# Fitting a nanobody to a CheW-like domain

A surface that mixes hydrophobic side chains, charged groups and exposed backbone poses a chemical problem: a binder must cover the nonpolar parts while compensating the polar ones for the water they lose. The target here, a CheW-like domain-containing protein, offered such a site. All structures and binding effects described were computed, not measured.

Target sequence: MSMMTAAAAAFESTDSQAIRIVTFLVEGRQFGVDVGLVREIKGWQATTPLPNTASYVLGVLNLRGTVITVFDFRQRLGLGPSPISRSSVILVLDLGRQPVGLLVDAVSDIVDIPRSDLRPPPEMLGVEEALHGIAVRGDKVIALPDLGMLVGGGVQTAELVPTQH

Starting nanobody: EVQLVESGGGLVKPGGSLRLSCAASGFTLRPYIMAWFRQAPGKEREFVSAIRPYDLIDYARSVKGRFTISRDNAKNSLYLQMNSLRAEDTAVYYCAARRSNRRSFSAELFDYWGQGTLVTVSS

Predicted structure:
Amino acid sequence: MSMMTAAAAAFESTDSQAIRIVTFLVEGRQFGVDVGLVREIKGWQATTPLPNTASYVLGVLNLRGTVITVFDFRQRLGLGPSPISRSSVILVLDLGRQPVGLLVDAVSDIVDIPRSDLRPPPEMLGVEEALHGIAVRGDKVIALPDLGMLVGGGVQTAELVPTQH
Amino acid sequence: EVQLVESGGGLVKPGGSLRLSCAASGFTLRPYIMAWFRQAPGKEREFVSAIRPYDLIDYARSVKGRFTISRDNAKNSLYLQMNSLRAEDTAVYYCAARRSNRRSFSAELFDYWGQGTLVTVSS
Repeated sequence: MSMMTAAAAAFESTDSQAIRIVTFLVEGRQFGVDVGLVREIKGWQATTPLPNTASYVLGVLNLRGTVITVFDFRQRLGLGPSPISRSSVILVLDLGRQPVGLLVDAVSDIVDIPRSDLRPPPEMLGVEEALHGIAVRGDKVIALPDLGMLVGGGVQTAELVPTQH
Repeated sequence: EVQLVESGGGLVKPGGSLRLSCAASGFTLRPYIMAWFRQAPGKEREFVSAIRPYDLIDYARSVKGRFTISRDNAKNSLYLQMNSLRAEDTAVYYCAARRSNRRSFSAELFDYWGQGTLVTVSS
């Protein structure tokens, strides 16, 4: 029996037919992030604050020798500082250059989204620049934010975090 | 340091095919908008194709249906499969990357560029 069929199926890729996301909550709203960007999901941990950073930059923490900057996603959305609870989670994400932490209210699920369920962002001023898209599943809507864009300005404009070995 | 290195260019007859590769280092390409641009002699650099997070894909009208952009996140690499090549596809092809999810694919919005690989389509 040839395994050429399995290799051809992988090359034609059912992965190109669906995306896999980690869903999370902020203020009762559902958001998603590509599971391939998620390095780990950890419970809330206090950070070391930094001077001269945007209000949504909580500070830094040391994750096994790597210093990461942690962002308050609720604050970034203009909803004020996150209330910390036992369900509070830091998503450790690889947004391309260095890992970052994203404080969210809770992590909900890991789901597969067919590409046919992806929609462009709503045509509202400023919204479409903050989202890659939305996923519509029955009566539920999951926003897919452009997290690199949303956190990049707070670090790039006032970055004071030294690189740790 | 961020590097993008293109390869796979060459001489091919009209109607032929080539596959271009772009190896990325110094960053993880998965969360970036990755794109191919090209520049023919005496012309401005023009958009060819882009792949965004969640594999959302755009093509220039002139190449749609003939070219296929793809990436391999495990190899941190971007590809362009070029089929049914025409003389007007002759150009230096550039790999480019940007973080911002702006709707325009203007070249000045891209942060990182490769050195280019030459594709010549000639009888």

Numbering is sequential along each chain rather than by antibody convention. Initially, the binder's CDR1 lay against target Asp34, Leu37 and Asp94 through Gly96. In CDR2, Tyr54 packed against target Ile19, His132 and Leu144, while Asp55 paired with target Arg115. CDR3 reached target His132 and Asp146 through Asn101. Each round mutated the baseline, meaning the best nanobody so far.

## Round 1

The mutations examined were Arg30Gln/Tyr32Thr: predicted binding worsened sharply. In CDR1, Arg30 had formed a salt bridge with target Asp34, and Tyr32 had rested on target Gly96. The variant gave up both a charge and an aromatic ring, but it could not be placed reliably, so its contacts were unknown.

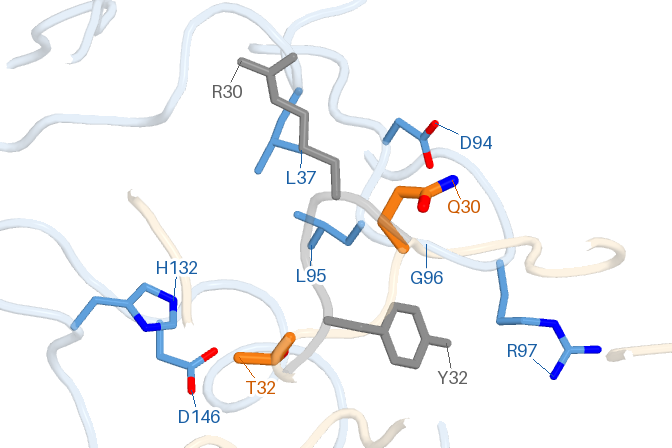
Arg30Gln/Tyr32Thr laid onto the earlier pose near target Leu37 and Gly96, with old side chains gray, new ones orange and target residues blue. The close-ups each come from a single predicted structure, whose polar contacts are dashed; only those that persist from model to model count as bonds in the text.

## Round 2

All told, the Phe27Gln/Thr28Ser/Arg99Tyr/Asn101Thr variant was predicted to bind far more weakly. Binder Thr28 had hydrogen-bonded to target Asp94, and binder Asn101 to target His132 and the Leu131 backbone. Threonine may have lacked the reach of asparagine's amide, although no trustworthy complex emerged to test that idea.

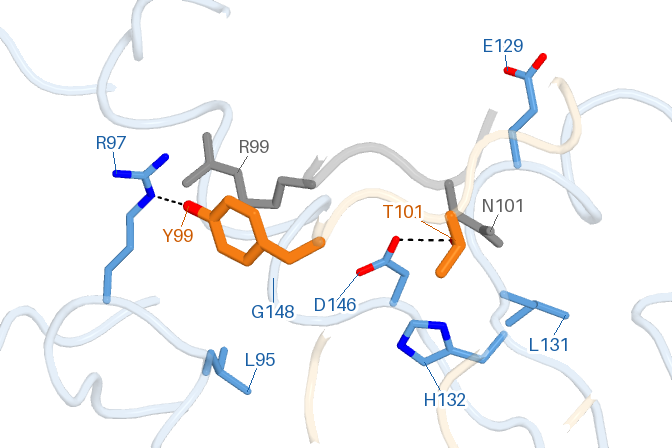
Asn101Thr/Arg99Tyr near target Leu131, His132 and Asp146.

## Round 3

Arg30Gly/Pro31Ile/Asp55Gly/Arg99Val versus the baseline: much weaker in prediction. The glycines removed side chains that had formed salt bridges with target Asp34 and Arg115, and may also have loosened CDR1 and CDR2. The binding geometry was uncertain, and no single mutation could be blamed.

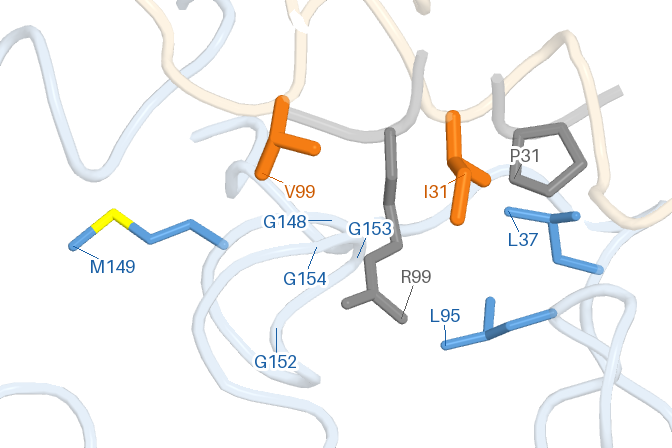
Pro31Ile/Arg99Val near target Leu37, Leu95 and Gly148.

## Round 4

This round concerned Pro31Ile/Leu56Glu/Ile57Glu/Phe105Leu: computed binding fell steeply. Binder Pro31 had nestled against target Leu37 and Leu95, while binder Leu56 had grazed target Leu118 and His132. A carboxylate may have been costly in that partly nonpolar neighbourhood, but the variant had no dependable pose.

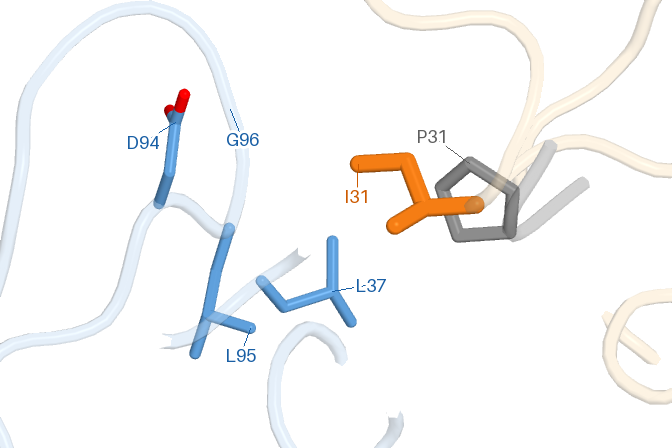
Pro31Ile beside target Leu37 and Leu95.

## Round 5

Overall, the Tyr32Lys/Arg99Tyr variant was expected to bind much more weakly. It lost the ring that had covered target Gly96, and gained one where binder Arg99 had only brushed target Asp146 and Gly148. With its placement unresolved, the cause remained open.

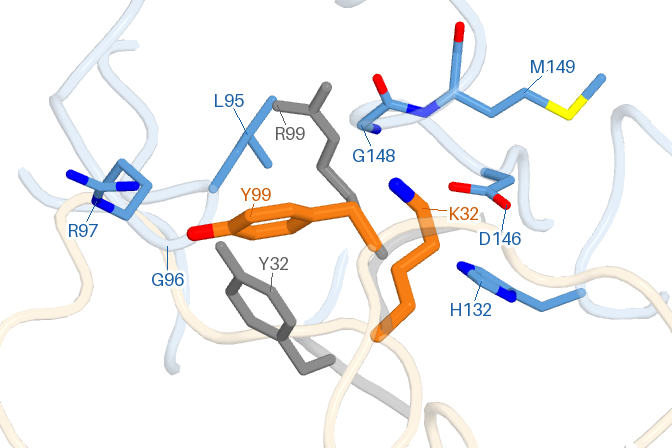
Tyr32Lys/Arg99Tyr laid onto the earlier pose near target Gly96, Asp146 and Gly148.

## Round 6

Pro31Ile/Ile33Val/Asp58Glu/Ser100Arg against the baseline: weaker predicted binding. In a shifted pose, binder Arg100 paired with target Glu129 and packed against Met149. However, binder Ile31 kept target Leu37 while losing Leu95, and binder Thr28 lost its hydrogen bonds to target Asp94 and Gly96. The gains apparently did not repay the loosening of CDR1.

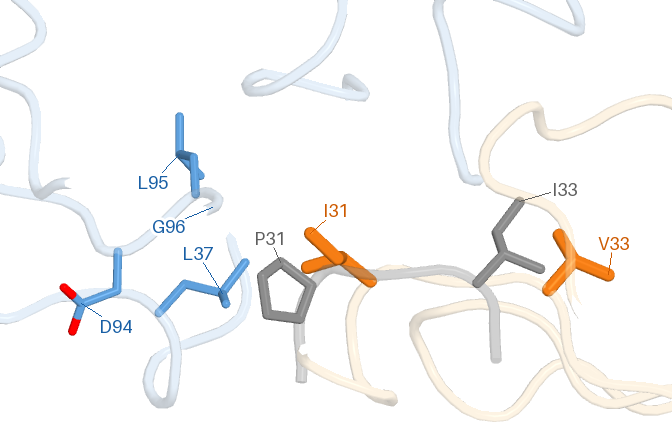
Pro31Ile/Ile33Val with target Leu37, Asp94, Leu95 and Gly96.

## Round 7

Here the mutations were Pro53His/Arg99Asn/Arg103Tyr: modelled binding worsened greatly. Binder Pro53 had leaned on target His132, whereas both arginines had made only marginal contact. Histidine might have crowded CDR2, but no credible arrangement was available to confirm this.

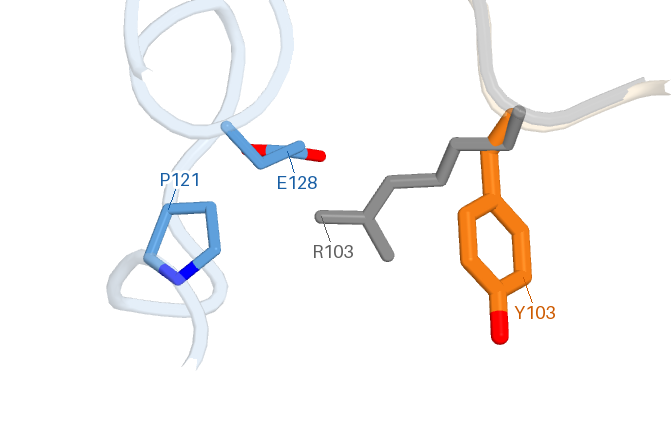
Arg103Tyr laid onto the earlier pose near target Pro121 and Glu128.

## Round 8

On balance, the Tyr32Arg/Pro53Val/Arg102Asn variant was predicted to bind about as well as the baseline. Binder residue 32 traded target Gly96 for packing on His132 and a salt bridge with Asp146, while binder Val53 preserved proline's contact with target His132. The pose shifted, costing CDR1 its bonds to target Asp34, Asp94 and Gly96. Gains and losses seemingly cancelled, and the starting design remained the baseline.

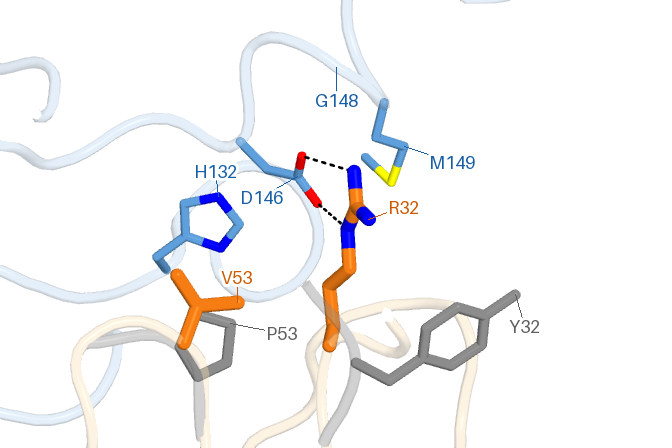
Tyr32Arg/Pro53Val near target His132 and Asp146, with the old binder laid onto the new pose.

## Round 9

Leu56Phe/Arg102His versus the baseline: stronger in prediction. Where leucine had scarcely reached the target, Phe56 in CDR2 packed against target Leu118, Arg119, Pro120, His132 and Gly133. Binder His102, like the arginine before it, only skimmed target Glu129. The broad ring probably buried more surface, although the mutations were not tested separately. Both entered the baseline.

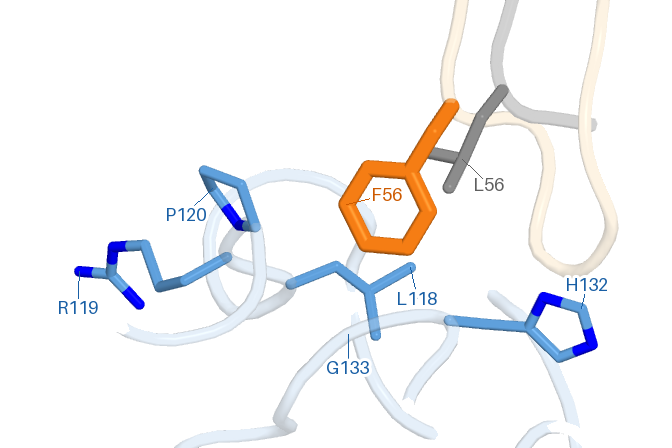
Leu56Phe among target Leu118, Arg119, Pro120, His132 and Gly133.

## Round 10

The pair examined was Phe27Trp/Tyr54Phe: predicted binding worsened. Binder Phe54 still packed against target Ile19, His132 and Leu144 but, lacking the hydroxyl, lost the hydrogen bond to the target's Asp34 backbone. The pose shifted, and binder Thr28 and Tyr112 lost hydrogen bonds too. Either the missing hydroxyl or the bulky Trp27, which made little target contact, could have been responsible.

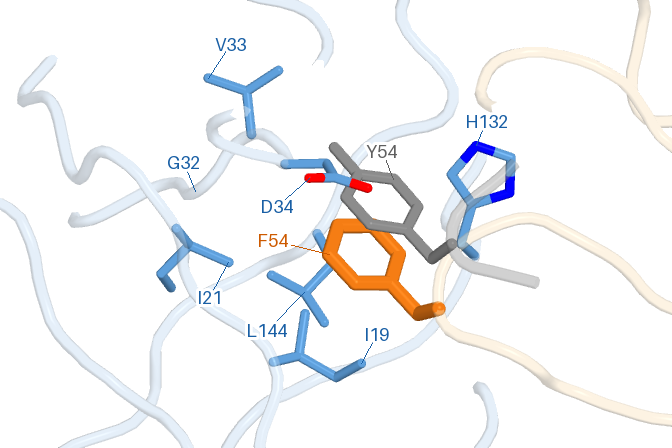
Tyr54Phe among target Ile19, Asp34, His132 and Leu144.

## Round 11

All told, the Tyr32Leu/Phe56Tyr/Ile57Thr/Arg103Asn variant was computed to bind far more weakly. Binder Tyr56 gained a hydrogen bond to the target's Arg119 backbone but lost packing on Pro120 and His132. Binder Leu32 no longer held target Gly96, and the salt bridge between this baseline's Arg103 and target Glu128 disappeared. The new bond presumably could not offset such scattered losses.

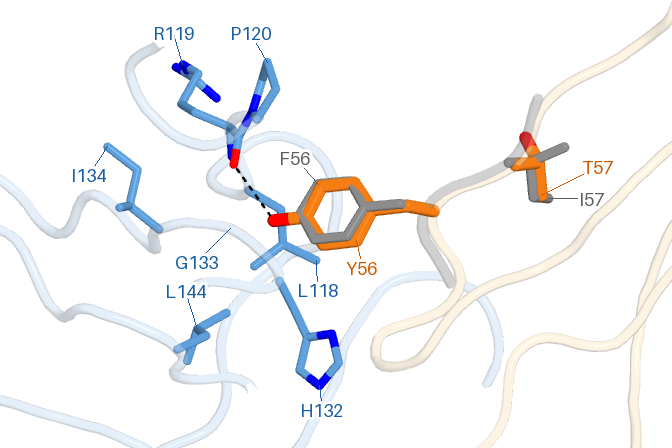
Phe56Tyr/Ile57Thr near target Leu118, Arg119, Pro120 and His132.

## Round 12

Arg30Gln/Phe56Asn/Arg103Lys against the baseline: much weaker modelled binding. Small, polar Asn56 made no lasting contact with the patch that phenylalanine had covered. Salt bridges to target Asp34 and Glu128 also vanished, the latter even though binder Lys103 retained a positive charge. Losing the ring plausibly mattered, but its share was not isolated.

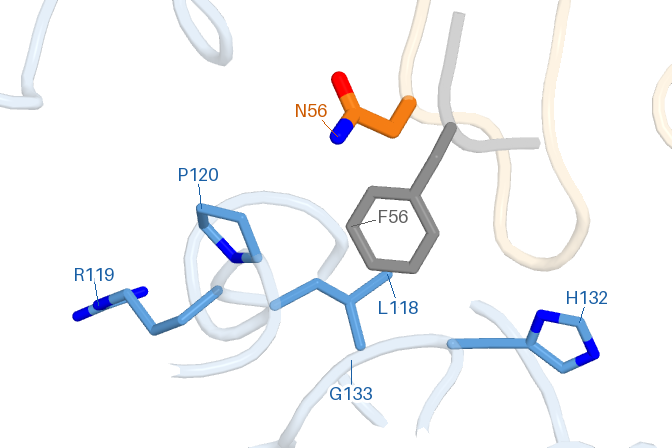
Phe56Asn beside target Leu118, Pro120 and His132.

## Round 13

This round concerned Arg30Met/Pro31Thr: computed binding declined. Binder Met30 kept the packing on target Gly36 and Leu37 but could not form a salt bridge with Asp34. Binder Thr31 touched target Leu37 without reaching Leu95. Contacts with target Gly96 and Arg97 also lapsed, suggesting that this edge of the interface had loosened.

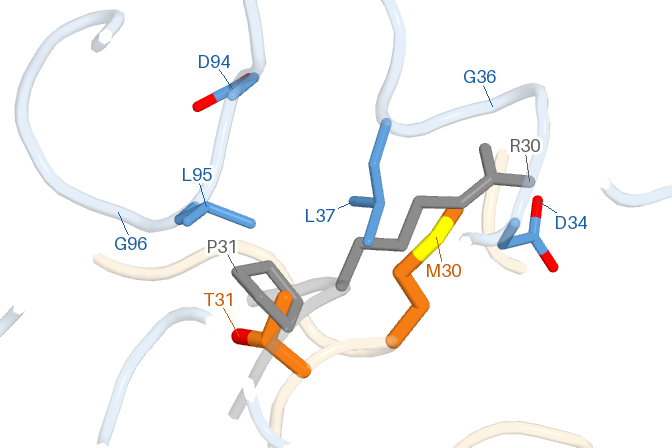
Arg30Met/Pro31Thr near target Asp34, Leu37 and Leu95.

## Round 14

Overall, the Pro31Thr/Ser100Arg variant was predicted to bind more weakly. Binder Thr31 again missed target Leu95, and binder Thr28 lost its hydrogen bonds to target Asp94 and Gly96. In CDR3, Ser100 had rested on target Met149, whereas Arg100 found no steady partner. A new salt bridge from binder Arg103 to target Glu123 was apparently insufficient compensation.

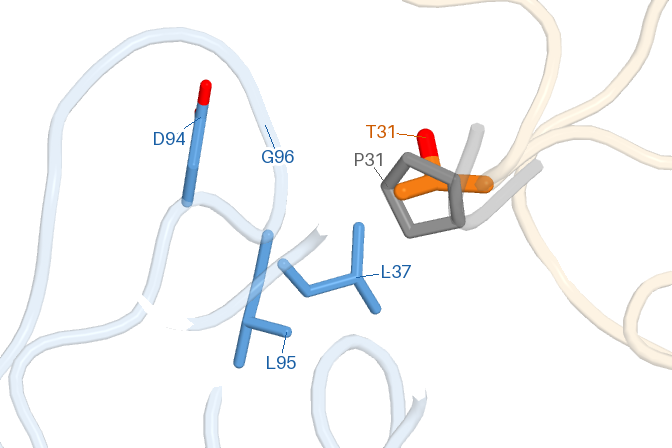
Pro31Thr with target Leu37, Leu95 and Gly96.

## Round 15

Pro31Thr/Arg99Leu/Ser100Arg versus the baseline: stronger predicted binding. Unlike the loosely engaged arginine, binder Leu99 packed against target Leu95, Gly148 and Val151. Binder Thr31 now reached target Leu95 and hydrogen-bonded to the Gly96 backbone. Binder Arg100 paired with target Asp146 and lay along Gly148 and Met149, despite the nearby positive charge of target Arg76.

Only Arg99Leu distinguished this variant from the previous one, so it accounted for the reversal in this background. Its nonpolar packing may have seated both loops so that their polar groups could engage. All three mutations were carried forward.

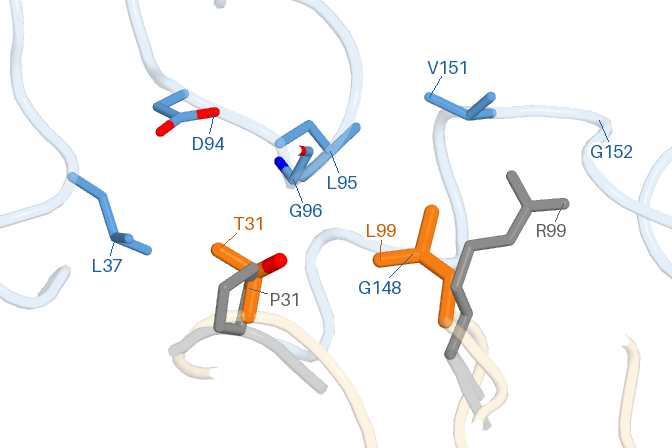
Pro31Thr/Arg99Leu near target Leu95, Gly96, Gly148 and Val151.

## Round 16

Here the mutations were Leu29Phe/Ile33Val: modelled binding worsened sharply. Neither CDR1 position held a steady target contact before or after. Yet binder Thr31 lost packing on target Gly96, and hydrogen bonds to target Arg97 and the Glu128 backbone disappeared. Altered packing within the nanobody was a possible cause, though the contacts hardly explained so large a drop.

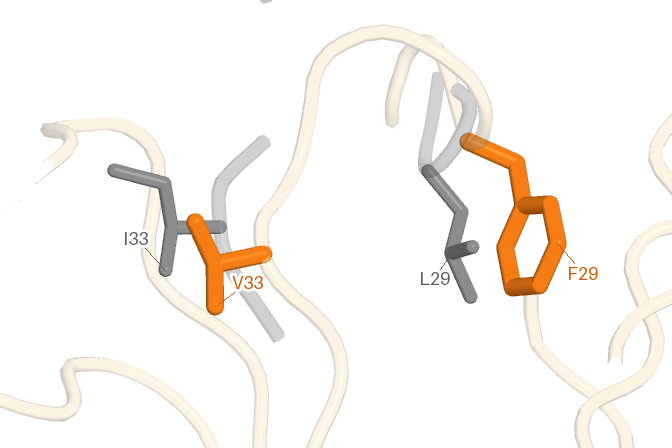
Ile33Val/Leu29Phe, with no target residue close enough to draw.

## Round 17

Taken together, Thr31Phe/Arg98Val/Arg103Lys was expected to bind far more weakly. Binder Phe31 lay against target Asp34, Gly36 and Leu37, abandoning threonine's contacts with Leu95 and Gly96. The pose shifted, and binder Thr28 lost its hydrogen bonds to target Asp94 and Gly96. The ring may have been too large for threonine's niche, although indirect effects of the other mutations could not be excluded.

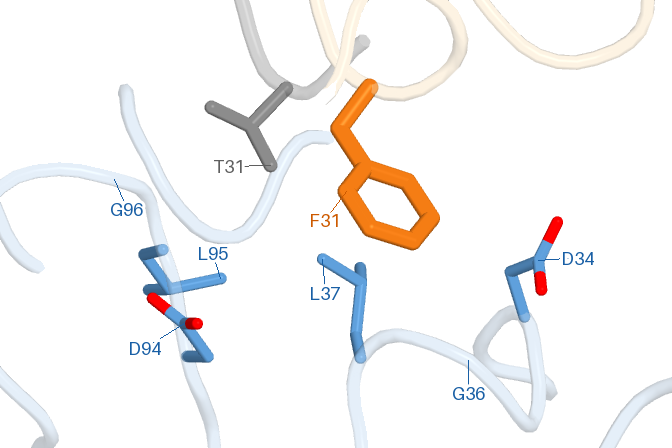
Thr31Phe near target Asp34, Leu37, Leu95 and Gly96.

## Round 18

Leu29Phe/Arg30Met/Ile33Val/Arg98Leu against the baseline: stronger in prediction. Binder Met30 kept the packing on target Asp34 and Leu37 without the salt bridge, while the other mutated positions still lacked steady target contacts. Binder Leu99 gained packing on target Gly96, but binder Thr28 and Thr31 lost some contacts.

Compared with round 16, adding Arg30Met/Arg98Leu turned a large predicted loss into a gain, so the credit belonged to that pair jointly. The contacts did not explain why; better internal packing was one possibility. All four mutations were kept.

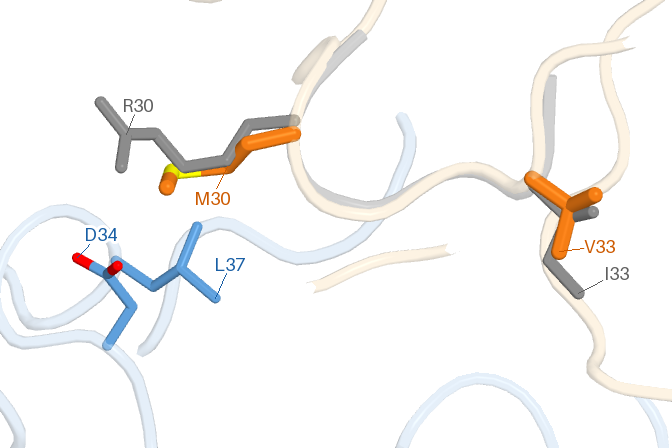
Arg30Met/Ile33Val with target Asp34 and Leu37.

## What the target asked of a binder

The round 18 design was the best overall, with far stronger predicted binding than the start and a confidently modelled interface. It carried Leu29Phe/Arg30Met/Pro31Thr/Ile33Val/Leu56Phe/Arg98Leu/Arg99Leu/Ser100Arg/Arg102His.

Final nanobody: EVQLVESGGGLVKPGGSLRLSCAASGFTFMTYVMAWFRQAPGKEREFVSAIRPYDFIDYARSVKGRFTISRDNAKNSLYLQMNSLRAEDTAVYYCAALLRNHRSFSAELFDYWGQGTLVTVSS

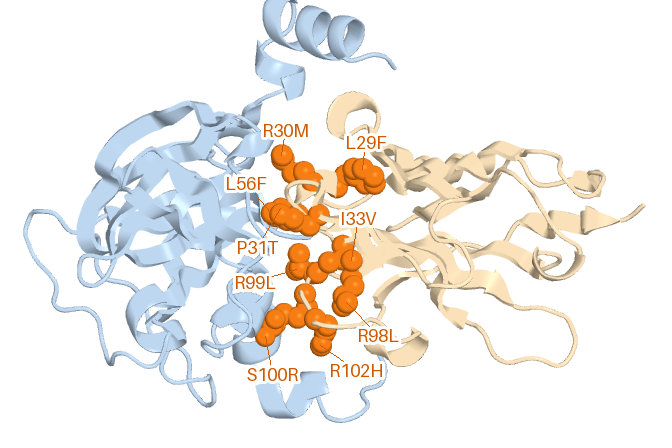
The final complex, with the target pale blue, the binder pale orange and side chains that differ from the start as orange spheres.

The predictions favored nonpolar packing from binder Phe56, against target Leu118, Pro120 and His132, and from binder Leu99, against target Gly96, Gly148 and Val151. Alongside Leu99, they favored a small hydrogen-bonding threonine at binder position 31 for the target's Gly96 backbone, and arginine at binder position 100 for target Asp146.

They also favored retaining the binder's polar anchors: Thr28 for target Gly96, Tyr54 for the target's Asp34 backbone and nearby nonpolar residues, Asp55 for target Arg115, Asn101 for target Leu131 and Asp146, and Arg103 for target Glu128. The salt bridge from binder position 30 was dispensable in the final context.

The binder changes to avoid, each seen only in combination with others, were polar replacements at 56, bulky hydrophobic residues at 31, and Leu29Phe/Ile33Val without Arg30Met/Arg98Leu. More broadly, the predictions favored keeping CDR1 seated against the target's Gly96 backbone, since no variant that lost its backbone hydrogen bond there improved on the baseline.